Client: A tryptophan in one of the target's loops stands out at this site. What are we working with?

Consultant: It belongs to a pyridoxamine 5'-phosphate oxidase N-terminal domain-containing protein, and the binder is a nanobody, numbered sequentially along its chain. The structures are models, so every effect on binding is a prediction, not a measurement.

Client: Here is the target: MPVKRASRKVREPKASRPHMPGYGIPKGKEGLLSWSWAEQRLEKSHNYWISTARPDGTPHTMVVWGLWLDGRFYFSTGQKSRKARNLAANPRCVICSDRAEQAVIVEGVAELVNDHAFRKQFGDLYQKKYDWDMKDFAEPIYVVRPRVAFGLFERKFMGSATRWTFE

And the starting nanobody: QVQLQESGGGLVQAGGSLRLSCAASGSIGGMDAMGWYRQAPGKLRELVAAIIGIDNPMYADSVKGRFTISRDNAKNTVYLQMNSLKAEDTAVYYCNAQYREGERTYKYWGQGTQVTVSS

Predicted structure:
Amino acid sequence: MPVKRASRKVREPKASRPHMPGYGIPKGKEGLLSWSWAEQRLEKSHNYWISTARPDGTPHTMVVWGLWLDGRFYFSTGQKSRKARNLAANPRCVICSDRAEQAVIVEGVAELVNDHAFRKQFGDLYQKKYDWDMKDFAEPIYVVRPRVAFGLFERKFMGSATRWTFE
Amino acid sequence: QVQLQESGGGLVQAGGSLRLSCAASGSIGGMDAMGWYRQAPGKLRELVAAIIGIDNPMYADSVKGRFTISRDNAKNTVYLQMNSLKAEDTAVYYCNAQYREGERTYKYWGQGTQVTVSS
């Protein structure tokens, strides 16, 4: 039976140009955003947009608080919320940082975190970031594992547009 | 700068319902979270429900399925609909709000409203 320990490791993703024909995106690698540029925005973002799909495919987008840790996004929400119900039917989602002029867009797959020790770590970091005590909440914690991400830096848009692929 | 006014508490029989309201005065952008805590005599204050961020409701296990938190942004008001009330829900319920100004967080508390559930 395969073990699940590989699901907690995230290698640095491969950078390339996004596929945007007709937009004048350069073919070379000059000007690509570094992954550290993206991670800084993900770490510093106060709010995040999460996009999910209803069972019939209708998109739903909502704001959450969350933590970017070890190359993954973690957030907590109630199981009866629209986003949680959508994720139970289809775990694919998109996370966006909160400043569109320096946008980081992460396409990924969500799953529940069942580790009690991690819940304490999450709560401590959540308290540090948001000044909000999570120890009295029993709401589930989700992890979003990235598959593909994009960086769009408004001031340097044509040369900086970057796609990251996670293995 | 922000004041919170609770209303809707009272005496109710077990199995009944109450709706609490908490209105924020001095409405400003940047509200991070708003919700309800409660404190029964001789017990620590505990979280009941909150909306964090724009619309992420969260509940304590003891009230899931019975209580619903909601928000009216036009009135800067959060509501707690309490159904199927039990004697153990008897407490003073406090509204709490957290506002963000720049990178600093400020917390405000209401005066509390008594909820008493008779058997």
């Amino acid at each position: 039976m395969p073990v699940k320990r590989a699901s907690r490791k995230v290698r640095e993703p491969k950078a390339s140009r996004p596929h945007m024909p007709g937009y004048g995106i350069p073919k070379g690698k000059e000007g690509l955003l570094s992954w550290s540029w993206a991670e800084q925005r993900l770490e510093k973002s106060h709010n995040y947009w999460i996009s999910t799909a209803r069972p019939d495919g209708t998109p739903h987008t909502m704001v959450v608080w969350g933590l970017w840790l070890d190359g993954r996004f973690y957030f907590s929400t109630g199981q009866k919320s629209r986003k949680a119900r959508n994720l139970a039917a289809n775990p694919r989602c998109v996370i966006c940082s909160d400043r569109a002029e320096q946008a980081v867009i992460v396409e990924g797959v969500a799953e529940l975190v069942n580790d009690h020790a991690f819940r304490k770590q999450f709560g401590d970091l959540y308290q540090k970031k948001y000044d909000w005590d999570m120890k009295d909440f029993a709401e589930p914690i989700y992890v979003v594992r990235p598959r593909v991400a994009f960086g769009l830096f408004e001031r340097k848009f044509m040369g900086s547009a970057t796609r990251w692929t996670f293995e | 700068q922000v004041q919170l006014q609770e209303s809707g508490g009272g005496l109710v029989q077990a199995g009944g319902s109450l709706r609490l309201s908490c209105a924020a005065s001095g409405s400003i952008g940047g509200m991070d979270a708003m919700g309800w805590y409660r404190q029964a005599p001789g017990k620590l204050r505990e979280l009941v429900a909150a909306i964090i961020g724009i619309d992420n409701p969260m509940y304590a296990d003891s009230v899931k399925g019975r209580f619903t938190i909601s928000r009216d942004n036009a009135k800067n008001t959060v509501y707690l609909q309490m159904n199927s009330l039990k004697a153990e829900d008897t407490a003073v319920y406090y509204c709490n709000a957290q506002y963000r100004e720049g990178e600093r967080t400020y917390k405000y508390w209401g005066q509390g409203t008594q909820v008493t559930v008779s058997s």

What does the first round, D32E/G53L, do?

Consultant: It is predicted to strengthen binding, and both substitutions carry forward. In CDR1, E32 keeps aspartate's hydrogen bond to target H46 and its contact with W65. In CDR2, glycine only grazed target W65, whereas leucine lies against V63, V64 and W65. That hydrophobic cover plausibly helps, though neither change is tested alone.

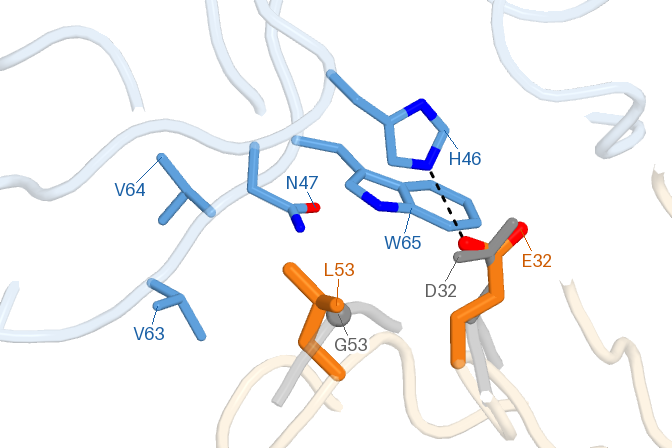
D32E/G53L near target H46, V63, V64 and W65, with old side chains gray, new ones orange and target residues blue. These views use one predicted model apiece and draw its polar contacts as dashes; the description keeps to bonds found in a majority of the models.

Client: What about P57E, in CDR2?

Consultant: A large predicted gain, and it stays. Proline and glutamate both just brush target G78 and E139, and binder D55 loses a backbone hydrogen bond to target K83, so the contacts don't explain it.

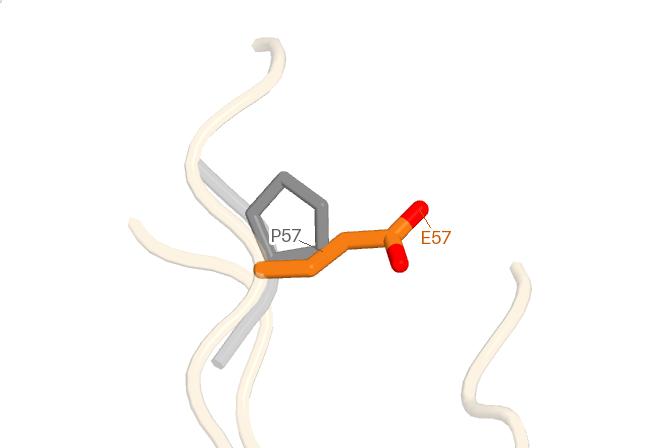
P57E, with no target residue close enough to draw.

Client: And R100K, in CDR3?

Consultant: Predicted binding is about the same as for the best design so far. Lysine still rests against target H46 but lacks arginine's hydrogen bond, suggesting that bond matters little. R100 remains.

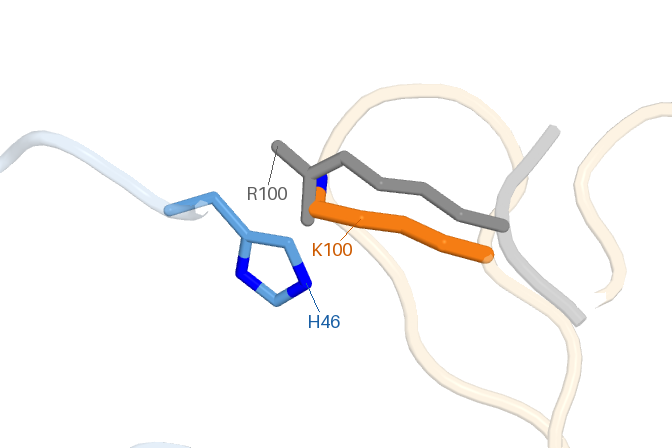
R100K beside target H46.

Client: Next is G35D/L53I.

Consultant: The pair is expected to hurt badly. In CDR1, D35 hydrogen-bonds to target W132, where glycine made no consistent contact. Isoleucine keeps leucine's partners, but binder I54 loses target V63. Burying a charge or branching nearer the backbone could each be responsible.

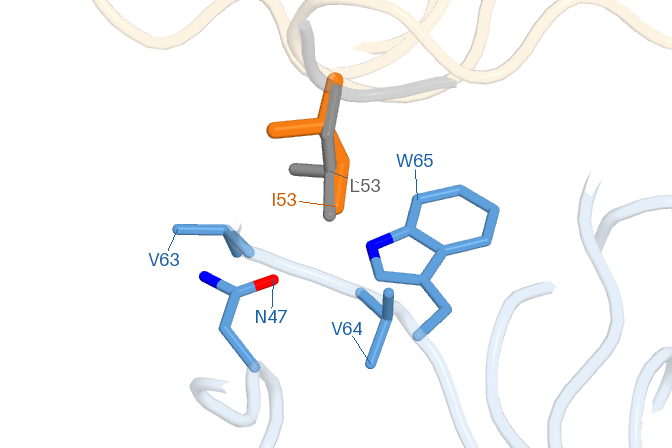
L53I with target N47, V63, V64 and W65.

Client: How does N56D/K107Y fare?

Consultant: It is predicted to weaken binding. In CDR2, aspartate keeps the hydrogen bond to target T77 and adds a salt bridge to K83, but loses asparagine's bonds to the S76 and G78 backbone, perhaps because it cannot donate them. In CDR3, Y107 meets target D131 much as lysine did.

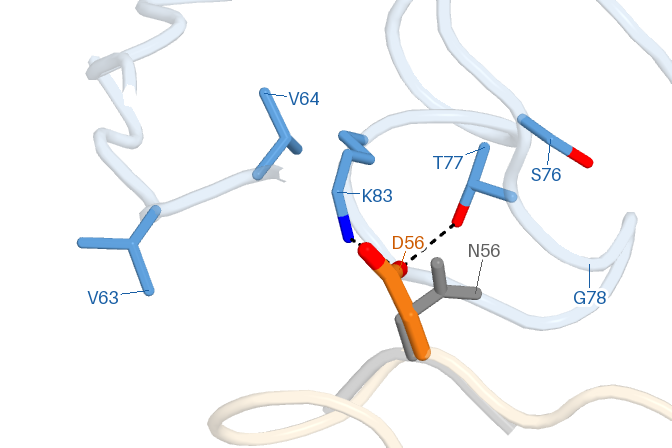
N56D among target S76, T77, G78 and K83.

Client: What happens with E32K/A50T?

Consultant: A predicted loss. Lysine stays against target W65 but gives up the H46 hydrogen bond. In CDR2, threonine trades alanine's nonpolar contact with target W132 for a hydrogen bond and reaches F137. Either change could carry the cost.

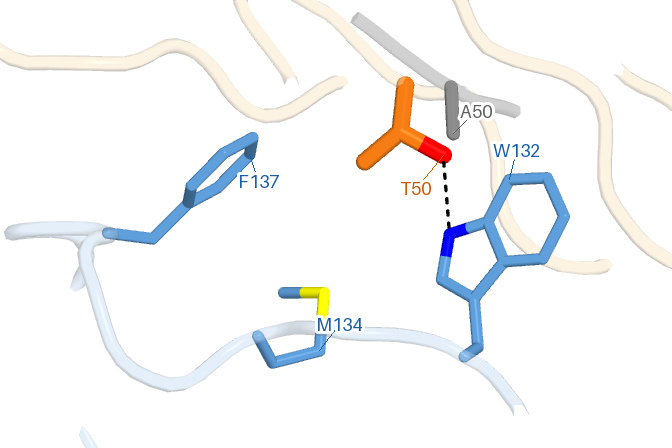
A50T near target W132, M134 and F137.

Client: And N96Y, in CDR3?

Consultant: Expected binding is essentially unchanged. Tyrosine leans on target W132, which asparagine only skimmed, and binder K107 gains a salt bridge to target D131. The extra contact brings no evident benefit, so N96 stays.

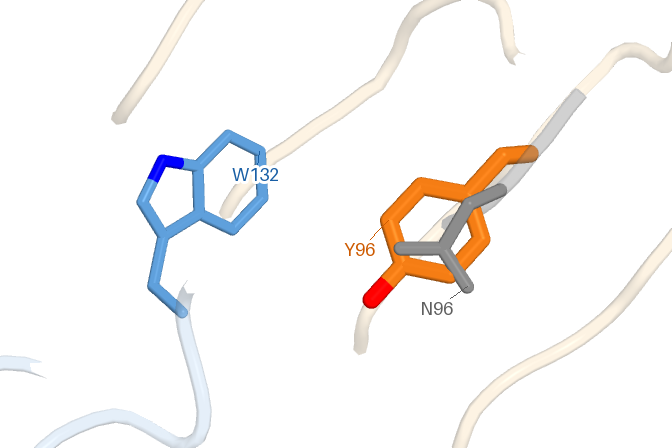
N96Y beside target W132.

Client: What does L53E do?

Consultant: It is expected to be a much weaker binder. Glutamate still touches target V63 and hydrogen-bonds to W65, but loses leucine's nonpolar contact with V64 and W65. Binder I54 also slips off target V63. This greasy patch seems a poor home for a carboxylate.

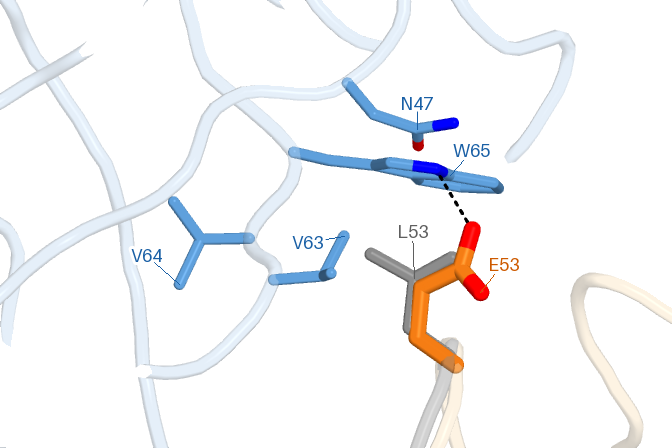
L53E with target N47, V63, V64 and W65.

Client: How about E32L/I52R?

Consultant: A large predicted loss. The complex cannot be modelled reliably, so the new contacts are unknown. Leucine cannot make E32's hydrogen bond to target H46, and arginine brings a charge where CDR2's I52 lay against target W65 and W132. Either might be disruptive.

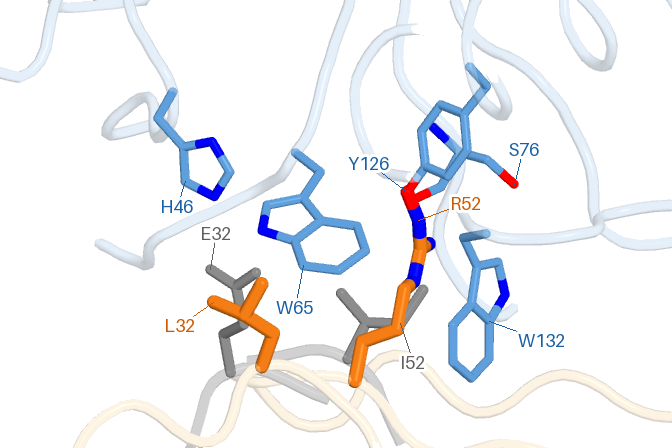
I52R/E32L near target H46, W65 and W132.

Client: Then E32S/I54M?

Consultant: This is expected to hurt. Serine loses the bond to target H46 and hardly reaches W65, while methionine gives up isoleucine's hold on target M62 and V63 without a lasting replacement. Both positions shed contacts, so the cost may be shared.

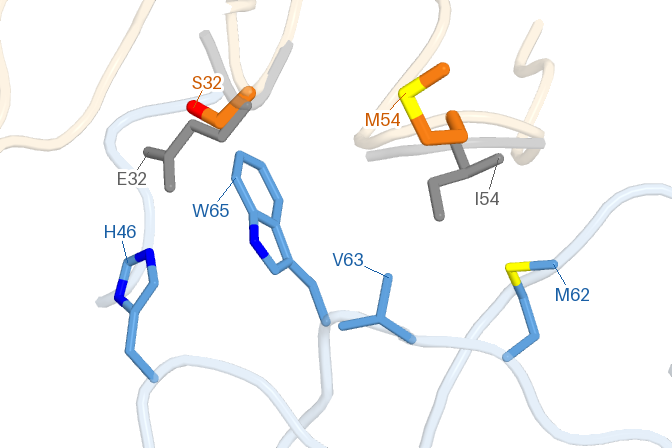
I54M/E32S near target H46, M62, V63 and W65.

Client: What of L53Y/Q98N?

Consultant: Binding is predicted to weaken sharply. In CDR3, N98 preserves glutamine's hydrogen bond to the target Y130 backbone and its contact with W132. Tyrosine keeps only V63 of leucine's partners, hinting that the ring fits poorly, although it isn't tested alone.

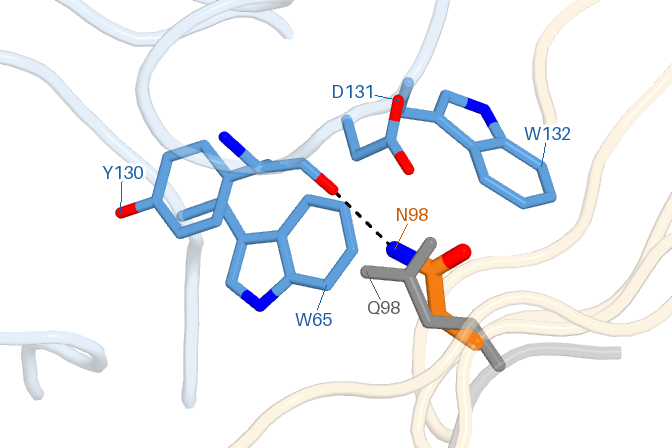
Q98N with target W65, Y130, D131 and W132.

Client: And L53Q/K107P?

Consultant: It is expected to be a far weaker binder, with no trustworthy pose to inspect. Glutamine makes position 53 polar, and proline removes the lysine that bonded to the target D131 backbone while constraining CDR3. Their effects can't be separated.

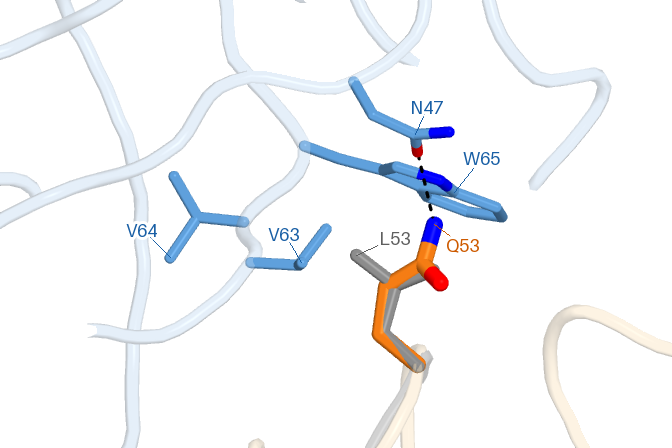
L53Q with target N47, V63, V64 and W65.

Client: What does M58F/R104E give?

Consultant: A predicted gain, making this the best design so far. In CDR2, phenylalanine keeps methionine's contacts with target M134, F137 and E139 and adds S76. Binder N56 shifts too, dropping its bond to the target S76 backbone and bonding to K83 and the V63 backbone. Position 104 in CDR3 stays clear of the target either way, so the ring filling space is the likelier cause, though unproven.

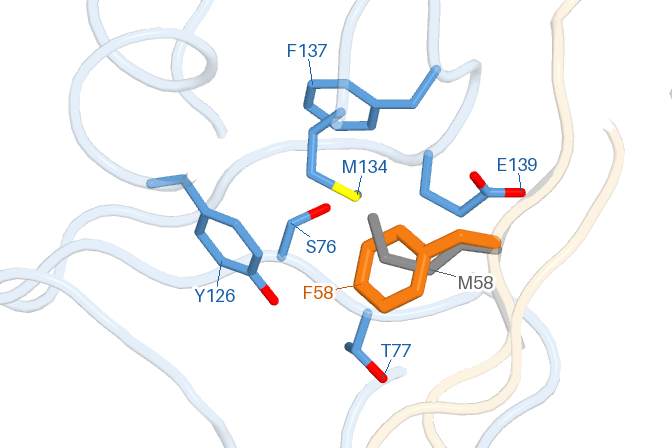
M58F among target S76, M134, F137 and E139.

Client: From there, G35S/I52R?

Consultant: It is predicted to weaken binding greatly, and the binder cannot be placed with confidence. G35 sat at the edge of target W132, and I52 against W65 and Y126. Both rounds containing I52R lose a dependable pose, which suggests these aromatics disfavor arginine, but it never appears alone.

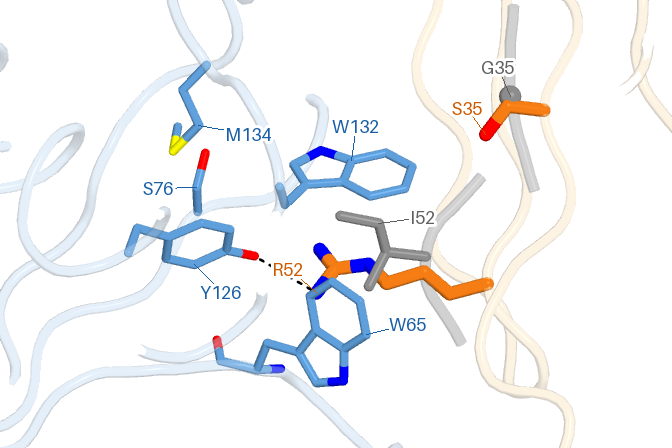
I52R/G35S near target W65, Y126 and W132.

Client: What about N56L?

Consultant: That is expected to hurt severely. Leucine touches target T77 but cannot make asparagine's hydrogen bonds to T77, K83 and the V63 backbone. Binder framework residue Y37 also loses target D133. This spot appears to need a polar side chain.

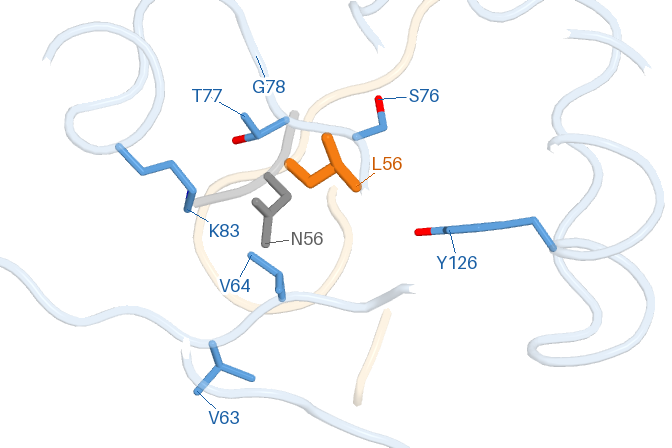
N56L among target V63, S76, T77 and K83.

Client: And A33Y, in CDR1?

Consultant: A large predicted loss. Tyrosine contacts target W65 and W132, just as alanine did, but binder Y37 loses target D133 and binder I52 moves from target Y126 to W132. The bulky ring probably forces the interface to rearrange.

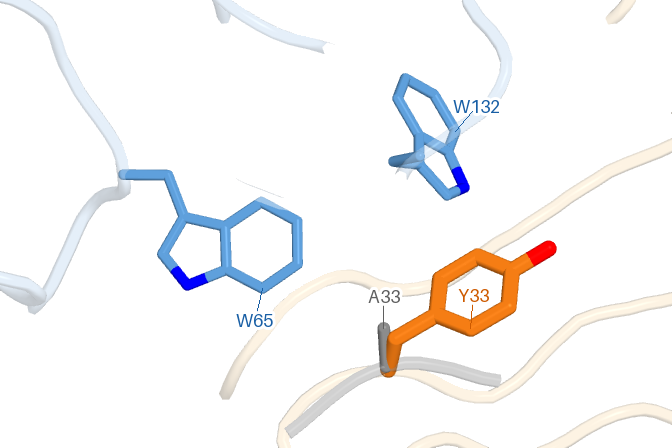
A33Y beside target W65 and W132.

Client: Which design comes out best overall?

Consultant: The one carrying D32E/G53L/P57E/M58F/R104E. It is expected to be a much stronger binder than the start, and its modelled interface is confident. Its sequence is: QVQLQESGGGLVQAGGSLRLSCAASGSIGGMEAMGWYRQAPGKLRELVAAIILIDNEFYADSVKGRFTISRDNAKNTVYLQMNSLKAEDTAVYYCNAQYREGEETYKYWGQGTQVTVSS

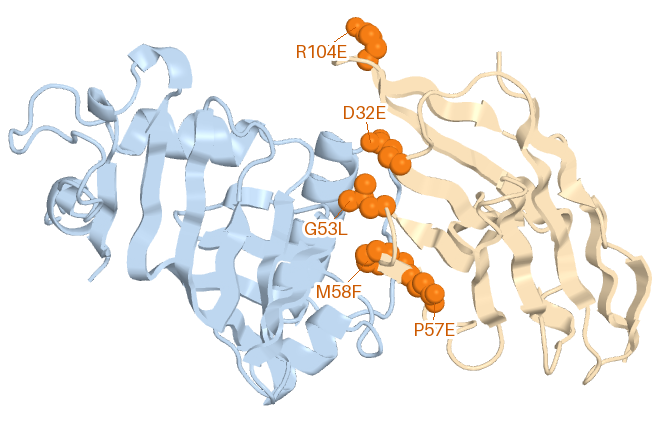
The final complex, with the target pale blue, the binder pale orange and side chains that differ from the start as orange spheres.

Client: So what does this target want from a binder?

Consultant: The predictions favor a largely hydrophobic CDR2: I52 against target W65 and Y126, L53 across V63 to W65, I54 on M62 and V63, and F58 beside M134 and F137. They favor polar partners around it, with N56 bonding to target T77 and K83, and E32 to H46. Q98 and K107 hold the backbone of target Y130 and D131, though their importance is not isolated. E57 is strongly favored over proline for unclear reasons. Near target W132, the models prefer keeping binder A33, G35 and A50 small, with the clearest evidence at 33.

They argue against a bulky ring at 33, glutamate at 53, leucine at 56 and probably arginine at 52. Here, a new hydrogen bond or salt bridge alone is no sign of a predicted gain.